# Shaping a minibinder for an ArnR1-like winged helix domain

The target is a bacterial ArnR1-like winged helix-turn-helix domain-containing protein, and the sequence used here may cover just one domain of it. The binding site is mostly helical, with a phenylalanine and a serine set among arginines and acidic residues.

Target sequence: MACVADDGTLTPTARTILQRLQQPAAAATIATETGIPLFRVRSSLRELVEAGLLAESADQFRLTALGTERLAAEVHRA

Starting minibinder, 67 residues: SLRRKIEYLEDLIQMKKWVLKNGLSRKVFERLFRNLKKLVERELGDDPEFMRFMEREYEKQRALIPQ

Co-folded model of the target and the binder:
Amino acid sequence: MACVADDGTLTPTARTILQRLQQPAAAATIATETGIPLFRVRSSLRELVEAGLLAESADQFRLTALGTERLAAEVHRA
Amino acid sequence: SLRRKIEYLEDLIQMKKWVLKNGLSRKVFERLFRNLKKLVERELGDDPEFMRFMEREYEKQRALIPQ
Repeated sequence: MACVADDGTLTPTARTILQRLQQPAAAATIATETGIPLFRVRSSLRELVEAGLLAESADQFRLTALGTERLAAEVHRA
Repeated sequence: SLRRKIEYLEDLIQMKKWVLKNGLSRKVFERLFRNLKKLVERELGDDPEFMRFMEREYEKQRALIPQ
């Protein structure tokens, strides 16, 4: 399951995770609150960190400046 | 780290359970593993013993999925 499509848009899963991370959270918290299975959350988080949209620290994830910017752009595409 | 290795193994097993629960095929599991393996290689690719262990565990889990 890819988190970013070829045209640069976020998949629904990636958008959901980024929206939840407007408040920093651990992977398990995201899974519980979103209903997305933990393995999908963890693989998505790793892809989003790789893409520079998230940062991980002490088992918590948070939006980077790029991630915040990308999420704002996705609101326009609703 | 040991914690990250444990997480990857947990994810592999949860992936298999999720595939079975949803009546999905071995091909779906194989695709999920390709993505997981890419992430493992990037983070832990300099640990060939763990990479080999992950491949072995993948084959065990795959064998438990019909077709």

All structures and effects on binding described here are computed estimates, and none has been tested in an experiment.

In the starting model, the binder's helix 1 lies against target F39, R42 and R46, with its N-terminal end near target E56 and D59. Helix 2 meets target F39, S43 and E50. Each design makes its changes to the best binder so far, called the parent, and is compared with it.

## 1. R4M and D11Q

What happens when two charged residues on helix 1 become neutral, through R4M and D11Q?

Result: The pair is predicted to destabilize the complex greatly, and the starting binder remains the parent.

In the parent, binder R4 forms a salt bridge with target E56 but sits near the like charge of target R46. Binder D11 rests against target F39 and R42 and pairs with the charges of R42 and R46. The variant has no reliable modeled placement, so its contacts are unknown. Lost charge pairing is a plausible cause, though the two changes cannot be separated.

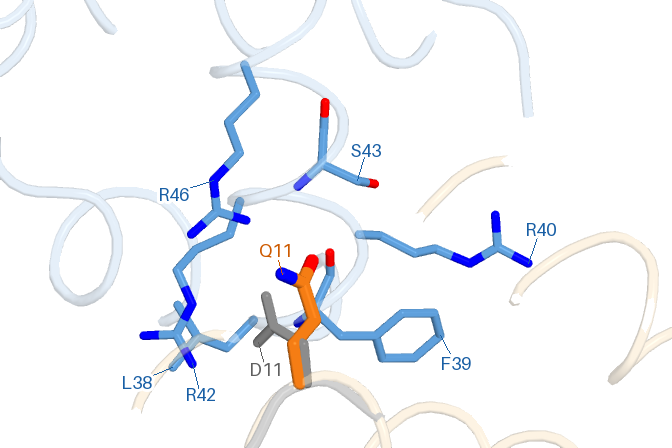
D11Q overlaid on the parent's pose, with the old side chain in gray, the new one in orange, and target L38, F39, R40, R42, S43 and R46 in blue. Only one of the repeated predictions is pictured each time, with dashes for its possible hydrogen bonds; only those that persist from model to model count as bonds in the text.

## 2. E7M

Can methionine stand in for glutamate on helix 1?

Result: E7M is predicted to destabilize the complex severely and is dropped.

Binder E7 lies against target R42, shares a backbone hydrogen bond with it, and forms a salt bridge with target R46. With methionine, the binder's position becomes uncertain. Methionine has similar reach but no charge, which suggests that this arginine-rich patch favors a carboxylate.

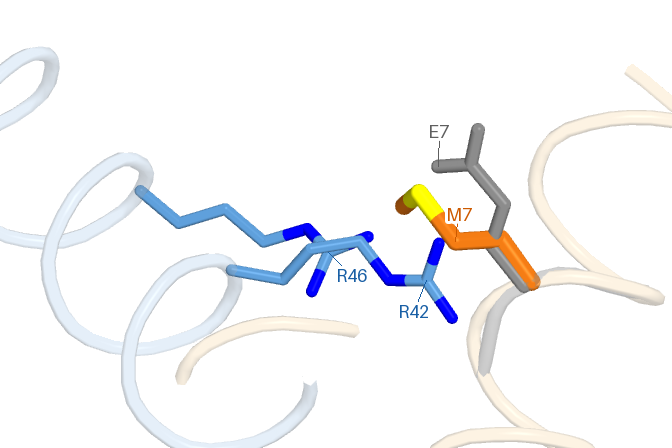
E7M overlaid on the parent's pose, beside target R42 and R46.

## 3. R3A

What does trimming an arginine near the start of helix 1 to alanine do?

Result: A large destabilization is predicted for R3A, so the parent stays.

Binder R3 forms a salt bridge with D59 in a target loop. Alanine has neither the length nor the charge for that, and the variant cannot be placed with confidence. Although it sits at the end of the helix, this pairing may help hold the binder in register.

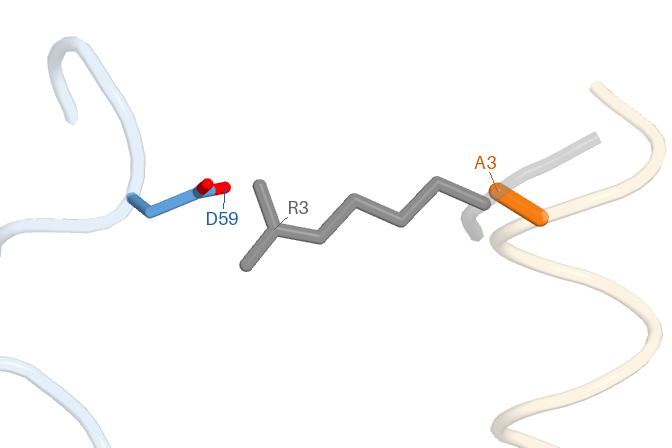
R3A shown with target D59.

## 4. R4E and E7S

How does helix 1 respond to a charge reversal, R4E, together with E7S?

Result: The complex is predicted to be far less stable, and neither change is kept.

Glutamate at position 4 could ease the repulsion from target R46, but it would face the acidic target E56, formerly a salt bridge partner. Serine at position 7 cannot reproduce E7's charge pairing with R46. No dependable arrangement emerges, so both explanations are inferences from the parent.

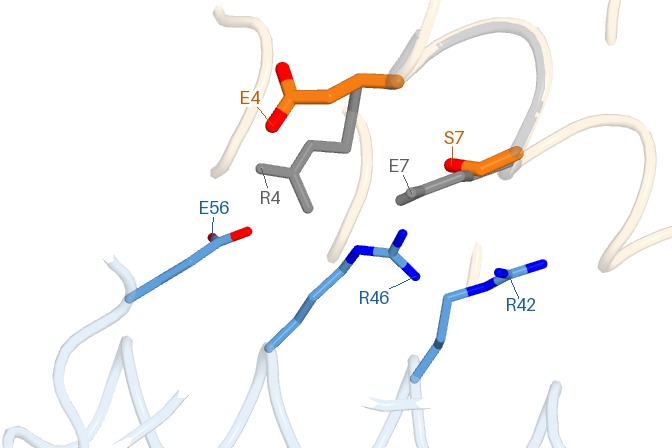
E7S and R4E overlaid on the parent's pose, with target R42, R46 and E56.

## 5. D11N

Can asparagine, nearly the same shape as aspartate, serve at position 11?

Result: D11N is predicted to destabilize the complex strongly and is set aside.

The amide keeps roughly the bulk that D11 presents to target F39 and R42, but cannot form salt bridges with target R42 and R46. As in the design containing D11Q, the model gives no trustworthy binding mode. The negative charge appears to matter here.

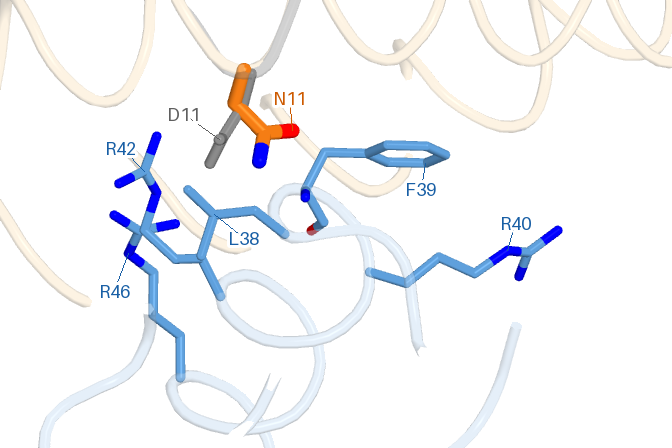
D11N overlaid on the parent's pose, among target L38, F39, R40, R42 and R46.

## 6. R3A and L32K

What if R3A is combined with L32K on helix 2?

Result: Together they are predicted to destabilize the complex greatly, leaving the parent unchanged.

Besides removing the salt bridge to target D59, this design puts a charge where binder L32 touches the ring of target F39. Its docking is unresolved. Because R3A is already very damaging alone, the outcome says little about the lysine.

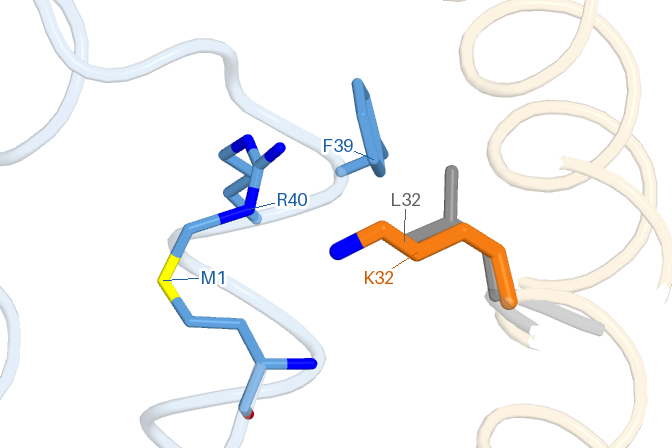
L32K overlaid on the parent's pose, near target M1, F39 and R40.

## 7. K17D and N35H

What follows from K17D on helix 1 and N35H on helix 2?

Result: This pair is predicted to stabilize the complex, and both changes enter the new parent.

Neither original residue has a lasting contact with the target, and nor does D17. Binder H35, however, settles against target M1 and hydrogen bonds to its backbone and to target E47. Histidine offers both a flat packing surface and polar nitrogens. Those contacts make N35H the likelier contributor, but neither change is tested alone.

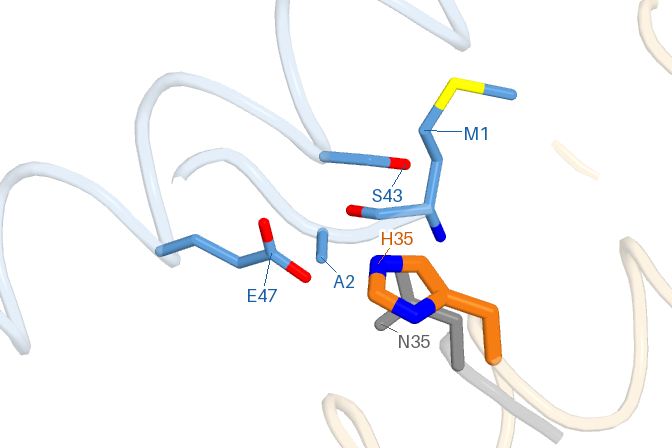
N35H shown with target M1, A2, S43 and E47.

## 8. M15F

How does an aromatic ring fare at position 15 of helix 1?

Result: M15F is predicted to make the complex much less stable and is discarded.

Binder M15 lies against target F39. Two phenylalanines can pack well, but only with suitable room and geometry, and this variant finds no convincing fit. Flexible methionine may mold around the target's ring in a way that a rigid side chain cannot.

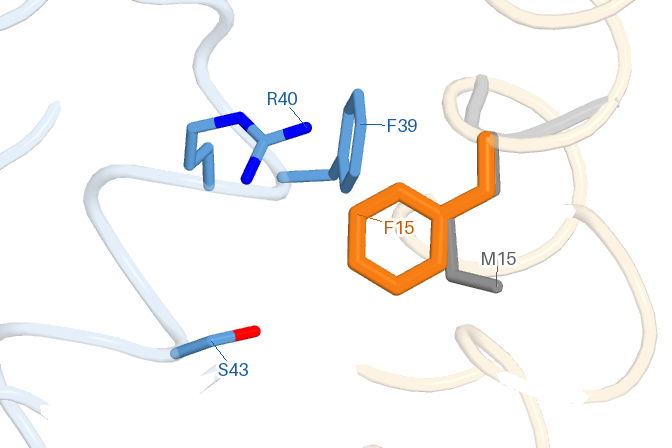
M15F overlaid on the parent's pose, with target F39, R40 and S43.

## 9. R4W and E10D

What do a bulkier residue, R4W, and a shorter acid, E10D, do to helix 1?

Result: The prediction is a sharp destabilization, so neither is carried forward.

Binder W4 only grazes target R46 and E56, giving up R4's salt bridge. D10 retains the salt bridge that E10 makes with target R42. Farther away, binder Q14 loses its hydrogen bond to the target F39 backbone, and the binder's own R42 loses its salt bridge with target E50. The local contacts point toward R4W, though E10D may share the responsibility.

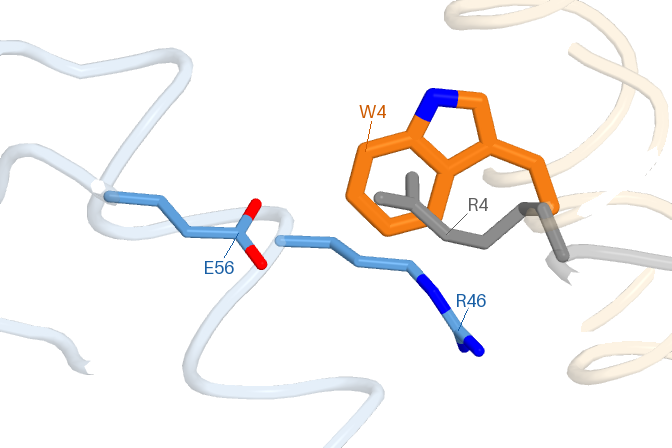
R4W shown with target R46 and E56.

## 10. H35L

Does leucine suit position 35 on helix 2?

Result: H35L is predicted to destabilize the complex, and histidine stays.

Leucine cannot make the side-chain hydrogen bonds that binder H35 forms with target E47 and the M1 backbone, and it only brushes M1. Since D17 is present in both designs, this comparison supports a contribution from histidine that hydrophobic bulk does not replace.

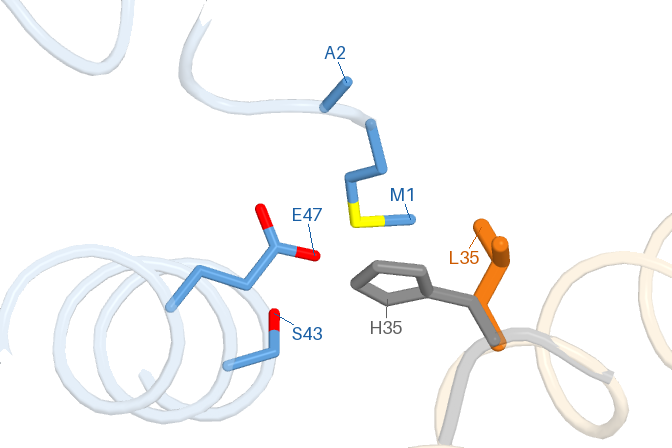
H35L shown with target M1, A2, S43 and E47.

## 11. L39E

What happens when a leucine on helix 2 becomes glutamate?

Result: Predicted stability falls with L39E, so the change is not kept.

Binder L39 rests against target S43. Glutamate keeps that contact, adds a hydrogen bond to S43 and forms a salt bridge with target R46, while binder H35 loses its hydrogen bond to target E47. The contacts alone do not explain the decline. One possibility is the cost of placing a charge in this partly enclosed spot, near target E47 and E50.

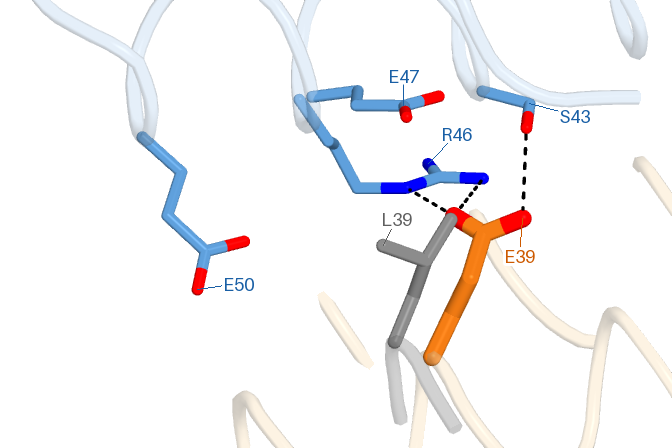
L39E shown with target S43, R46, E47 and E50.

## 12. L39R

How does a positive charge fare at the same position?

Result: L39R is also predicted to destabilize the complex, and the parent stands.

Binder R39 leans against target R46 instead of S43. Meanwhile, binder D11 loses its salt bridge with R46, and binder H35 its hydrogen bond to target E47. The new arginine may disturb R46, and neither charge tried here does as well as neutral leucine.

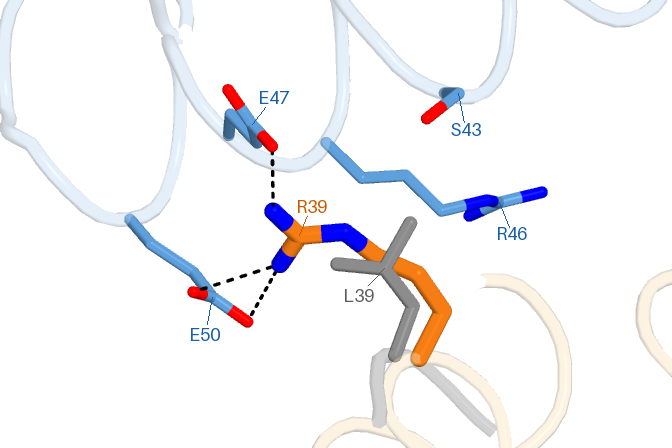
L39R shown with target S43, R46, E47 and E50.

## 13. R3E and R42H

What comes of replacing a binder arginine on each helix, with R3E and R42H?

Result: A major loss of stability is predicted, and both changes are dropped.

In the parent, binder R3 pairs with target D59, while binder R42 lies against target E50 and forms a salt bridge with it. Glutamate would bring a like charge toward D59, and histidine is shorter than arginine and mostly neutral. The variant's placement is unreliable. Given R3A, losing R3 could be enough, so the cost of R42H remains unknown.

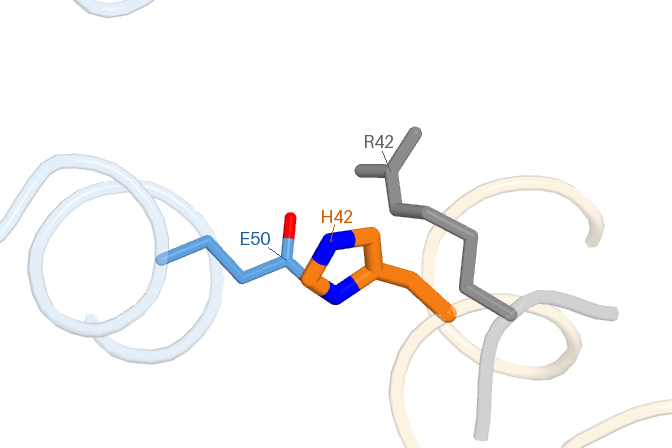
Binder R42H overlaid on the parent's pose, beside target E50.

## 14. E10M and M15F

Does M15F behave differently alongside E10M?

Result: This combination is predicted to destabilize the complex heavily and is not retained.

E10M removes the charge that pairs with target R42, and M15F again alters the residue against target F39. The model does not settle on a bound arrangement. M15F alone has a similar outcome, which hides any separate effect of E10M.

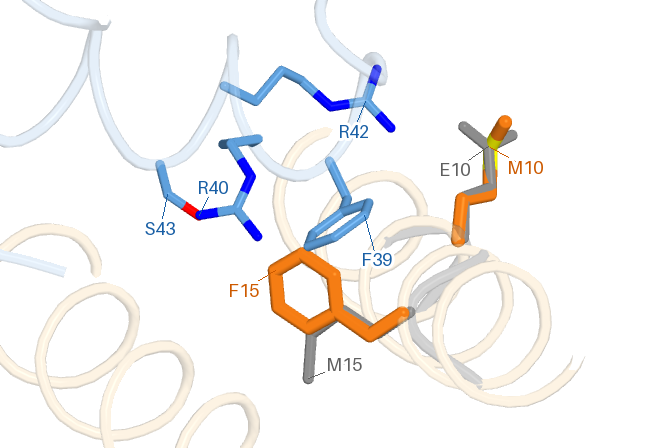
M15F and E10M overlaid on the parent's pose, with target F39, R40, R42 and S43.

## 15. L39Q

What does glutamine do in place of leucine at position 39?

Result: L39Q is predicted to stabilize the complex, and this design becomes the parent.

Where leucine simply touches target S43, binder Q39 hydrogen bonds to the S43 backbone and to target R46, and also lies along R46. The gain comes even though binder E7 loses its salt bridge with R46 and binder H35 loses its hydrogen bond to target E47. That last loss therefore cannot by itself explain L39E and L39R. A neutral amide, able to donate and accept hydrogen bonds, seems to suit this mixed-charge surface better than either charged side chain.

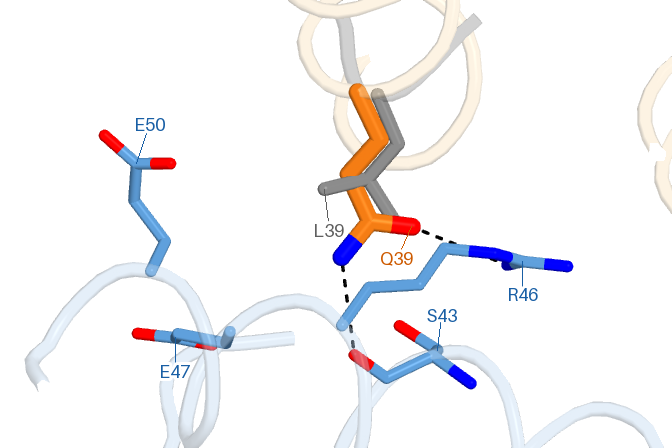
L39Q shown with target S43, R46, E47 and E50.

## 16. D11E and L32H

What is the effect of a longer acid, D11E, combined with L32H?

Result: The two are predicted to destabilize the complex greatly, so the parent is retained.

In this parent, binder L32 only skims target F39 and R40, whereas D11 still sits against target F39 and bridges target R42 and R46. The variant yields no credible placement. Glutamate keeps the charge, but its extra carbon may misalign the carboxylate. An effect of L32H cannot be excluded.

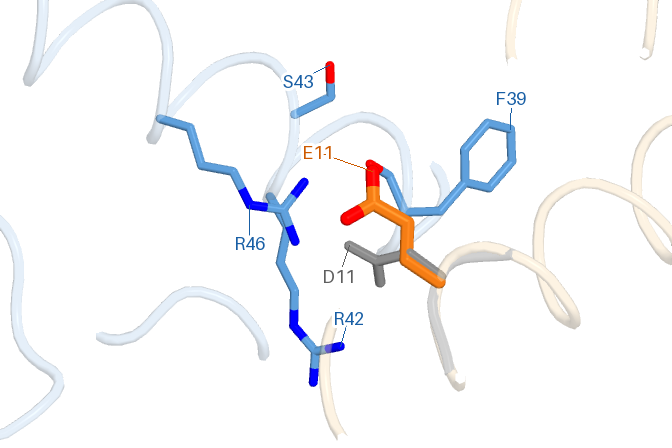
D11E overlaid on the parent's pose, with target F39, R42, S43 and R46.

## The best design

Design 15 is the best overall, carrying K17D, N35H and L39Q. Its complex is predicted to be far more stable than the starting one, and its interface is modeled with confidence.

Final sequence: SLRRKIEYLEDLIQMKDWVLKNGLSRKVFERLFRHLKKQVERELGDDPEFMRFMEREYEKQRALIPQ

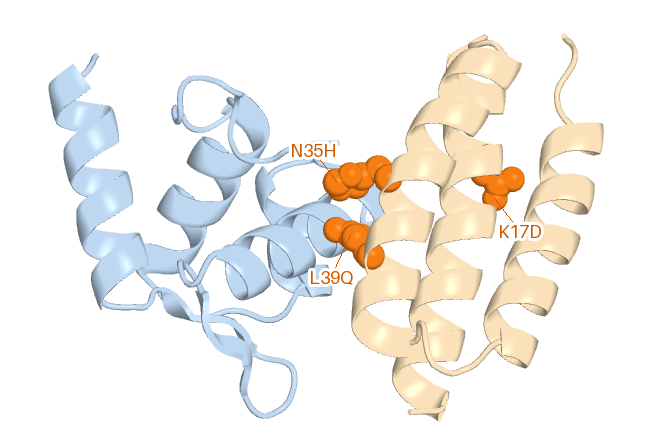
The final complex, with the target in pale blue, the binder in pale orange, and side chains that differ from the start as orange spheres.

## What this target wants from a binder

Along helix 1, the predictions favor complementary charges. Binder E10 and D11 pair with target R42, D11 also pairs with target R46, and binder E7 lies against target R42. Binder R3 and R4 reach target D59 and E56, respectively. Single changes support keeping R3, E7 and D11, while the evidence for R4 and E10 comes only from paired changes.

Around target F39, the modeled interface uses binder Q14, M15 and W18. Flexible methionine is favored over phenylalanine at position 15. Q14 and W18 are never varied, so their roles rest on contacts alone.

On helix 2, the predictions favor largely neutral side chains that both pack and hydrogen bond. In the final model, binder H35 engages target M1 and S43, binder Q39 engages target S43 and R46, and binder R42 adds a contact with target E50.

The changes to avoid, according to these predictions, are removing the charges at binder positions 3, 7 and 11, putting phenylalanine at 15 or leucine at 35, and introducing either charge at 39.